Client: What surface does this nanobody cover on its target, a DUF6894 domain-containing protein from Hyphomicrobiales?

Target: MPRYFFHARVDGDLIPDREGFELRDADQAWRAATAVAVDLVEGESAGVALSIVIVVDDGAGNIVLEMPVSEAIASLDCPPRSN

Starting nanobody: EVQLLESGGGLVQAGDSLRLSCAASGRLFRYLVMGWFRQAPGKEREFVAAISRSGGSTYYADSVKGRFTISRDNAKNTVYLQMNSLKPEDTAIYYCAAMIYFGRSRVVNVAAAAYWGQGTQVTVSS

Folding the sequences together gives this model.
């Protein structure tokens, strides 16, 4: 089972995920990153978590995705009609 | 890059109080959930307490609830653990940890920590 590492980039600094998570595929990694973004903004003061970029790699140096927390949250809160 | 340095450990008697401090270097402190873990002889490292980035939320292992209080001072880049009513079972090396990801239901995952201190010994004699 592949292992993905969920790092956080803040102001050019990278805060490493040192253990990672075993996930089935990149689609599961995307859902995990989205869940992390939601978790980061809950209970936070304005703006702090929104400057974080989640950087996921596959442990071989390949970046699988980069997810700015602000974009993840905006995509969840942008319906064309009220849901 | 963050370096963590614990202080305040020592030898105390059962029922005593002790306050641990953890000083963090650098500008990343305000982005980090801070926590304390401990490792008793012959046991795995276990979660003790954590505090959110703003300090507005705190989390405790069941074994320390009501006795331990975690706090942080963002102006001093420092996190504290006030330990009251200490028991011999609290004897352990206490580690300061910094983490970016802290799910409301995943408090106990040692692997979430990005940075660790070197630890400070707390010994509680009966």
């Amino acid at each position: 089972m592949p292992r993905y590492f969920f790092h956080a980039r803040v102001d050019g600094d990278l805060i490493p995920d040192r253990e990672g998570f075993e996930l089935r595929d990149a689609d599961q990694a995307w859902r995990a990153a989205t869940a992390v973004a939601v978790d980061l903004v809950e209970g936070e003061s304005a703006g702090v978590a929104l400057s974080i970029v989640i950087v996921v790699d596959d442990g071989a140096g390949n970046i699988v995705l980069e997810m700015p927390v602000s974009e993840a949250i905006a995509s969840l809160d942008c319906p064309p009609r009220s849901n | 890059e963050v370096q963590l340095l614990e202080s305040g450990g020592g030898l105390v008697q059962a029922g005593d109080s002790l306050r641990l401090s953890c000083a963090a270097s650098g500008r990343l402190f305000r982005y980090l959930v801070m926590g304390w873990f401990r490792q008793a002889p012959g046991k795995e490292r276990e979660f003790v307490a954590a505090i959110s980035r703003s300090g507005g939320s705190t989390y405790y292992a069941d074994s320390v609830k009501g006795r331990f209080t975690i706090s942080r001072d963002n102006a001093k880049n420092t996190v504290y653990l006030q330990m009251n009513s200490l028991k011999p079972e609290d004897t352990a090396i206490y580690y300061c940890a910094a983490m970016i990801y802290f799910g409301r239901s995943r408090v106990v995952n040692v692997a979430a920590a990005a940075y660790w201190g070197q630890g400070t010994q707390v010994t509680v004699s009966s």

Consultant: It covers a largely hydrophobic patch of strands, helix and loops, bordered by acidic residues. All structures and outcomes here are computed predictions, not measurements. Numbering is sequential along each chain, with no antibody scheme. Replacements are always in the nanobody, and the working design is the best so far.

Client: The first design has L28->F, Y101->D and Y115->Q. L28, in CDR1, touches target V10, D13 and I15. In CDR3, Y101 lies against target F6, V36 and L40, and Y115 against I15. Does the binder become less sticky?

Consultant: Yes, it is predicted to be far less sticky, with no reliable pose. Exchanging two aromatic rings for small polar groups probably sacrifices hydrophobic contact.

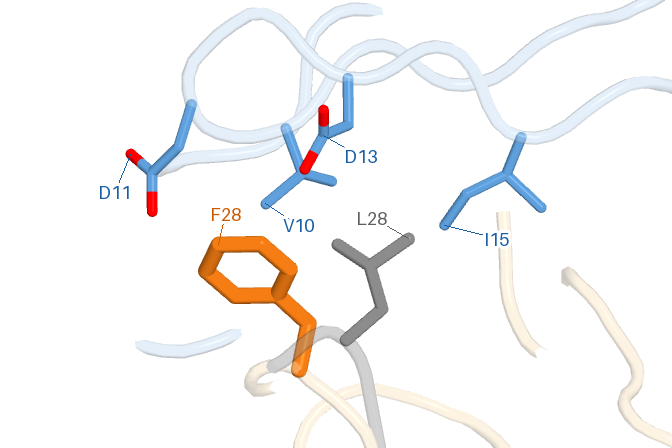
L28->F, laid onto the earlier pose near target V10, D13 and I15, with the old side chain gray, the new one orange and target residues blue. Each close-up shows one of several predicted models, with close polar atoms joined by dashes; a bond that most other predictions lack is treated as absent in the text.

Client: Next are R53->S, A113->K and Y115->E. R53, in CDR2, forms a salt bridge with target E44, A113 grazes target R18, and Y115 rests on I15. Does it attach better?

Consultant: No, predicted attachment is much poorer, and its placement is uncertain. Serine cannot keep the salt bridge, and glutamate probably suits I15 poorly.

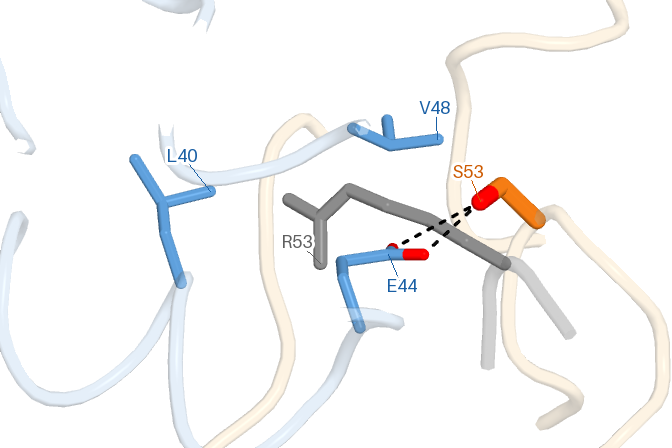
R53->S near target L40, E44 and V48.

Client: Would dropping L28->W, R53->Y and A114->T mean missing a better binder? L28 and R53 have those same partners, while A114 touches target P16 and hydrogen-bonds through its backbone to R18.

Consultant: No, predicted binding declines steeply. No dependable pose emerges, so crowding by the larger side chains is only a guess.

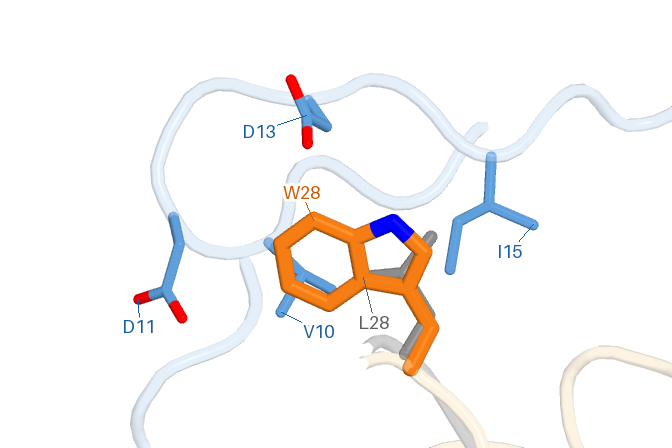
L28->W near target V10, D11, D13 and I15.

Client: In CDR3, R106 skims target F21 and D39, A111 touches E19, and A114 sits on P16. Do R106->H, A111->T and A114->G weaken or strengthen the grip?

Consultant: They weaken the predicted grip, though less drastically, and leave the pose unresolved. Glycine removes a methyl group and may loosen the backbone that bonds to target R18.

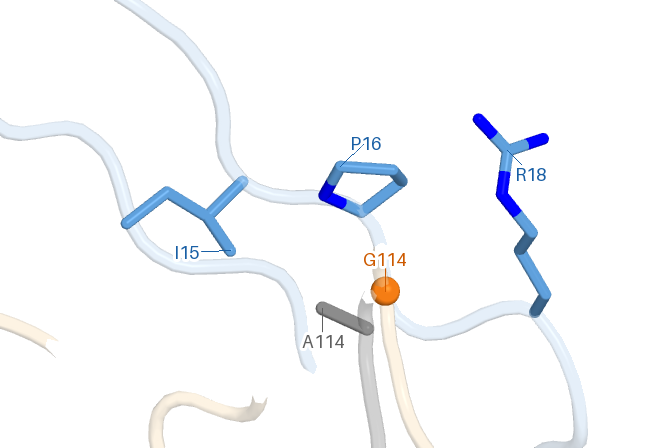
A114->G near target I15, P16 and R18.

Client: With Y31->P, R53->Q and Y101->D, is it less sticky? Y31, in CDR1, covers target V10 and V48, R53 pairs with E44, and Y101 touches F6, V36 and L40.

Consultant: Yes, far less in the prediction, with no convincing arrangement on the target. Two packing rings disappear, and proline may also distort CDR1.

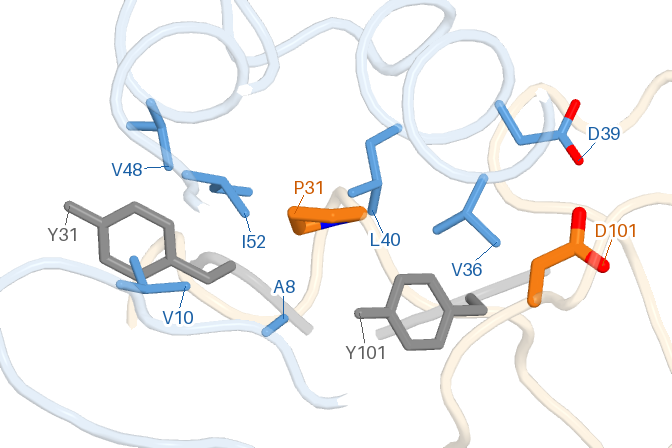
Y101->D and Y31->P near target V10, V36, D39, L40 and V48.

Client: Does it attach better after L28->M, Y31->H and G103->D? L28 and Y31 flank target V10, and the backbone of G103 hydrogen-bonds to target D39.

Consultant: No, it is expected to attach much less well, and no pose is trustworthy. The new aspartate might repel target D39 or strain a turn that suits glycine.

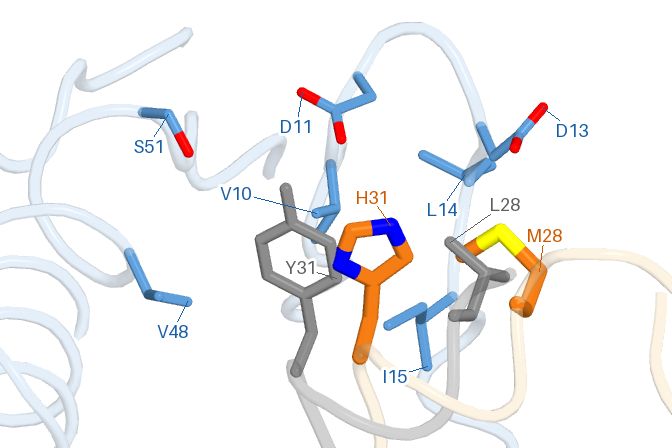
Y31->H and L28->M near target V10, D13, I15 and V48.

Client: Would skipping I100->W, V108->I and Y115->W mean missing a better binder? I100 touches target A8 and I15, V108 has no lasting partner, and Y115 touches I15.

Consultant: Yes, predicted binding improves, and this becomes the working design. W100 spreads across target F6, H7, A8, I15, V36 and I54 and hydrogen-bonds to the F6 backbone. I108 reaches target F21, and W115 adds P16. The binder's Y101 trades target F6 for a hydrogen bond to D39. Broader hydrophobic burial probably helps, though the three share the credit.

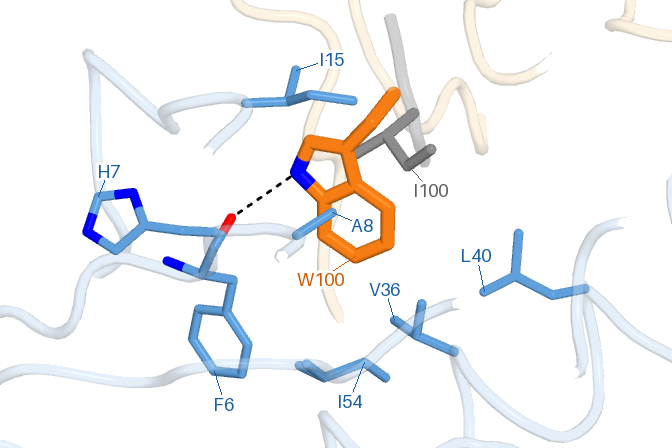
I100->W among target F6, H7, A8, I15, V36 and I54.

Client: What do L28->I, Y101->F and A112->S do to that grip? L28 now touches target D13, Y101 meets V36, D39 and L40, and A112 brushes D17 and E19.

Consultant: The predicted grip is essentially unchanged, so none is kept. I28 touches target V10, D13 and I15, while F101 moves to F21 and loses the D39 hydrogen bond. That bond seems dispensable, or the new packing compensates.

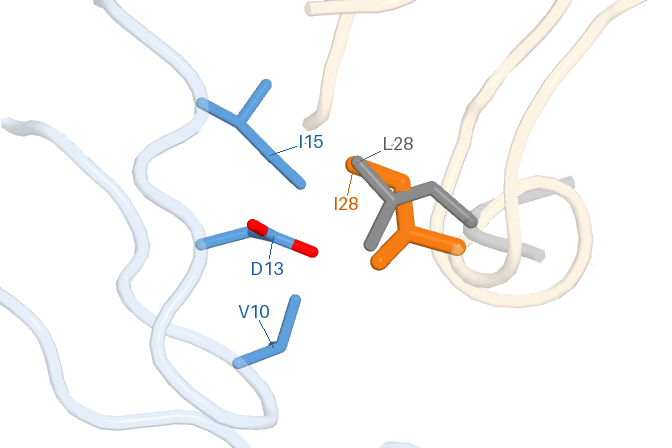
L28->I near target V10, D13 and I15.

Client: Is it less sticky with R30->L, Y101->E and I108->L? R30 grazes target V48, Y101 bonds to D39, and I108 rests on F21.

Consultant: No, it is modelled as about equally sticky, and the working design stays. E101 sits near the like charge of target D39, and L108 loses F21. A new salt bridge from the binder's R27 to target D11 may offset this, but the contacts explain the tie poorly.

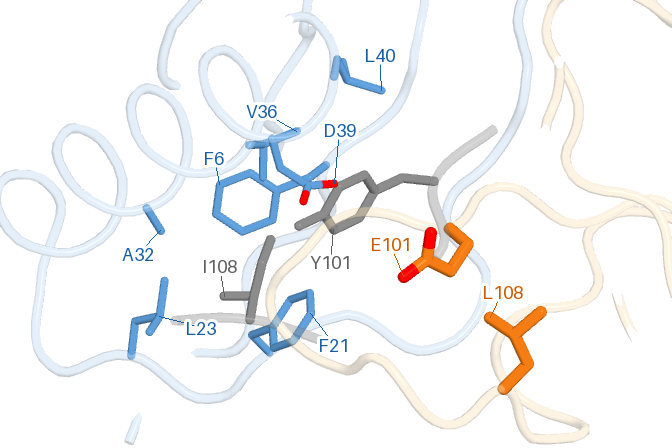
Y101->E and I108->L near target F21, V36, D39 and L40.

Client: Does it attach better after Y31->D, S54->R and Y101->H? Y31 touches target V10, V48 and S51 and hydrogen-bonds to D11. S54 skims target E44, and Y101 meets V36, D39 and L40.

Consultant: No, computed attachment is far poorer, without a credible pose. Aspartate at 31 would face target D11, so repulsion is one plausible cause.

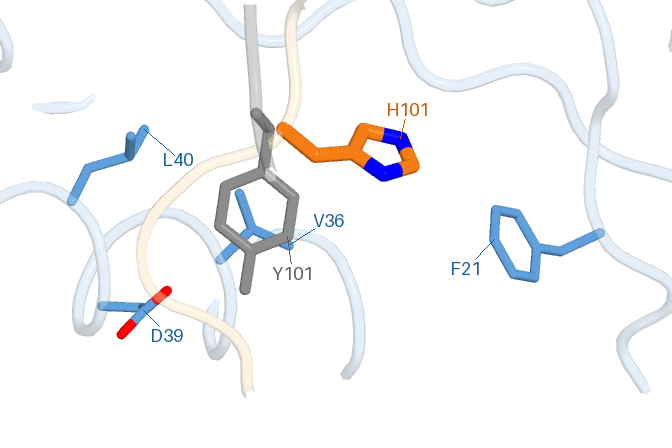
Y101->H, laid onto the earlier pose near target F21, V36, D39 and L40.

Client: Would leaving out Y31->R, R53->Q and V110->I mean missing a better binder? Y31 has the contacts just described, R53 only brushes target L40, V48 and I52, and V110 has no regular partner.

Consultant: No, it is predicted to bind about the same, so nothing carries forward. R31 keeps target V10, forms a salt bridge with D11 and hydrogen-bonds to S51. Arginine's long stem and charged tip apparently stand in for tyrosine. Q53 and I110 make no steady contact.

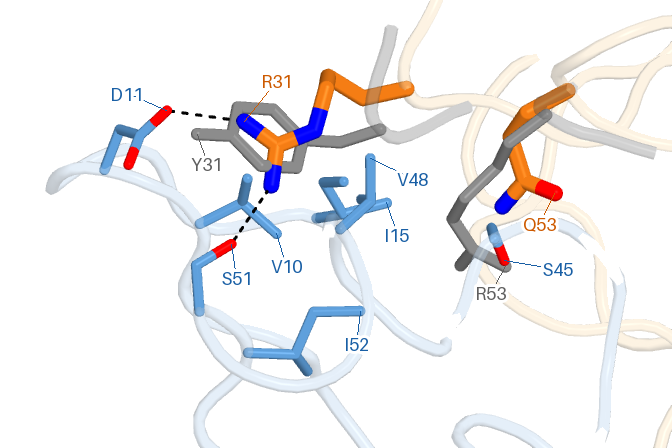
Y31->R and R53->Q near target V10, D11, V48 and S51.

Client: Do M99->F, W100->I and A112->S weaken or strengthen the grip? M99 has no consistent partner, W100 spans the patch around target F6 and A8, and A112 brushes D17 and E19.

Consultant: Neither, the predicted grip is about level, and the working design stands. I100 covers only target A8 and I15, but the binder's Y101 returns to F6, and S112 touches E19. Positions 100 and 101 seem able to cover F6 in turn, so tryptophan alone may not explain the earlier gain.

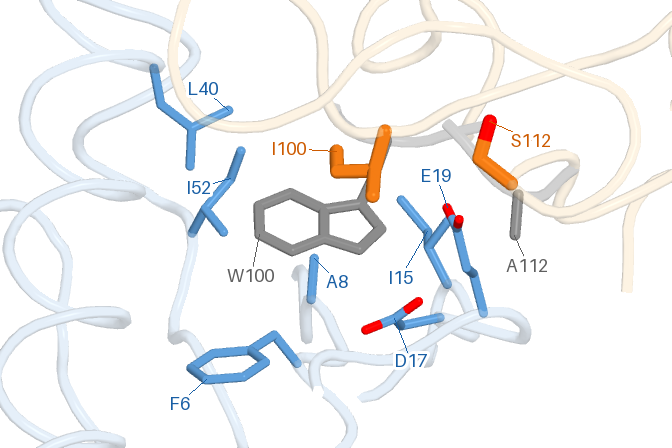
W100->I and A112->S near target F6, A8, I15 and E19.

Client: With L28->Y, S54->G and Y101->L, is it less sticky? L28 touches target D13, S54 skims E44, and Y101 meets V36, D39 and L40.

Consultant: Yes, far less by prediction. The pose shifts, with Y28 hydrogen-bonding to target D13 and L101 touching F6, D17, F21 and V36. These added contacts don't explain the decline, although the shifted fit may be poorer overall.

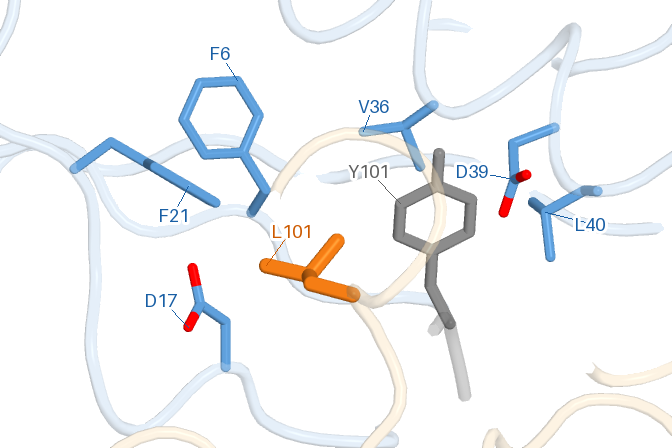
Y101->L near target F6, D17, F21 and V36.

Client: Does it attach better after Y31->R, Y101->L and A114->R? Y31 bonds to target D11, Y101 to D39, and A114 sits against P16 and R18.

Consultant: No, predicted attachment falls sharply, and no pose is reliable. R31 is tolerated in an earlier design, so suspicion falls on the other two. Arginine at 114 could crowd target P16 or repel R18.

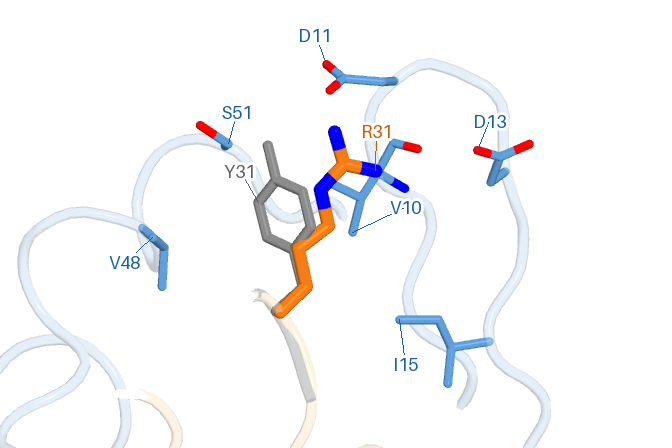
Y31->R, laid onto the earlier pose near target V10, D11, V48 and S51.

Client: Would dropping R27->K, A112->I and A113->V mean missing a better binder? R27 forms a salt bridge with target D13, A112 brushes D17 and E19, and A113 grazes R18.

Consultant: Yes, it is predicted to bind better and becomes the working design. I112 settles against target D17 and F21, while K27 and V113 make only glancing contacts. The binder's W100 also gains target L40, and I108 gains A32. Fuller packing around F21 is a plausible reason, though no replacement is isolated.

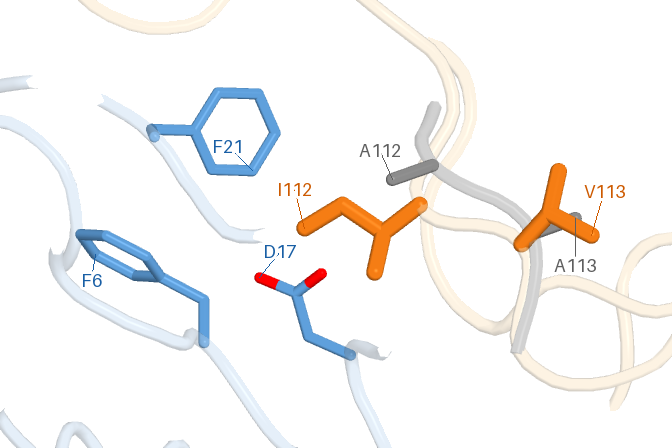
A112->I and A113->V near target F6, D17 and F21, with the old binder laid onto the new pose.

Client: Do L28->I, L32->S and Y101->W weaken or strengthen that grip? L28 touches target D13, L32 rests on I15, and Y101 meets V36, D39 and L40.

Consultant: They greatly weaken the predicted grip. The pose shifts, all three new residues make only faint contact, and the binder's W100 loses target F6, V36 and I54. Serine probably leaves I15 less covered, and a second tryptophan may displace the first.

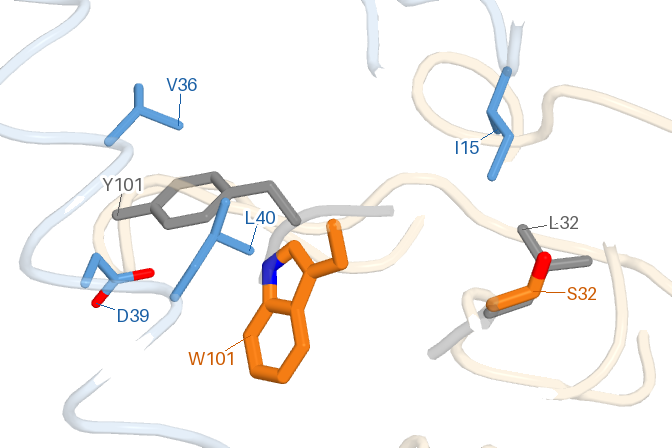
Y101->W and L32->S near target I15, V36, D39 and L40.

Client: Which design is best overall?

Consultant: The one carrying R27->K, I100->W, V108->I, A112->I, A113->V and Y115->W. Its predicted binding is far better than the start's, with moderate confidence in the interface.

Final nanobody: EVQLLESGGGLVQAGDSLRLSCAASGKLFRYLVMGWFRQAPGKEREFVAAISRSGGSTYYADSVKGRFTISRDNAKNTVYLQMNSLKPEDTAIYYCAAMWYFGRSRVINVAIVAWWGQGTQVTVSS

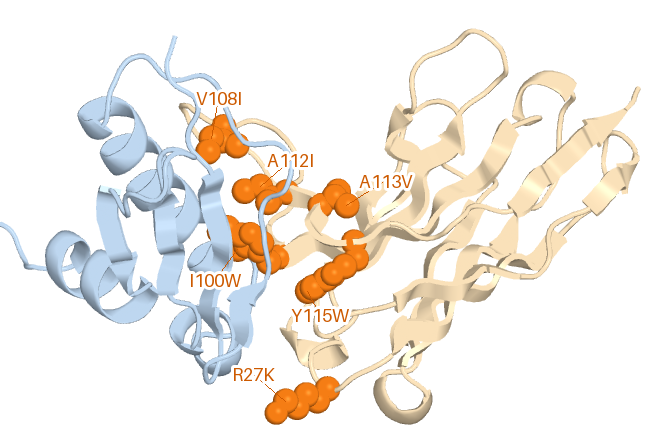
The final complex, with the target pale blue, the binder pale orange and side chains that differ from the start as orange spheres.

Client: What does this target want from a binder?

Consultant: The predictions favor broad hydrophobic coverage, mostly from CDR3. Tryptophan at binder position 100 covers target F6, A8, I15 and V36, though isoleucine can serve with Y101 beside it. Isoleucines at 108 and 112 suit target F21, while L32, a small A114 and an aromatic residue at 115 cover the I15 and P16 stretch. At 31, tyrosine or arginine both packs on target V10 and bonds to D11. Tyrosine at 101 fits beside target V36, D39 and L40, with phenylalanine and even glutamate tolerated.

The predictions argue against aspartate at 31, 101 or 103 near the acidic rim, histidine, leucine or tryptophan at 101, polar residues at 32 or 115, and replacing A114. Each warning comes from combined replacements, so it remains an inference.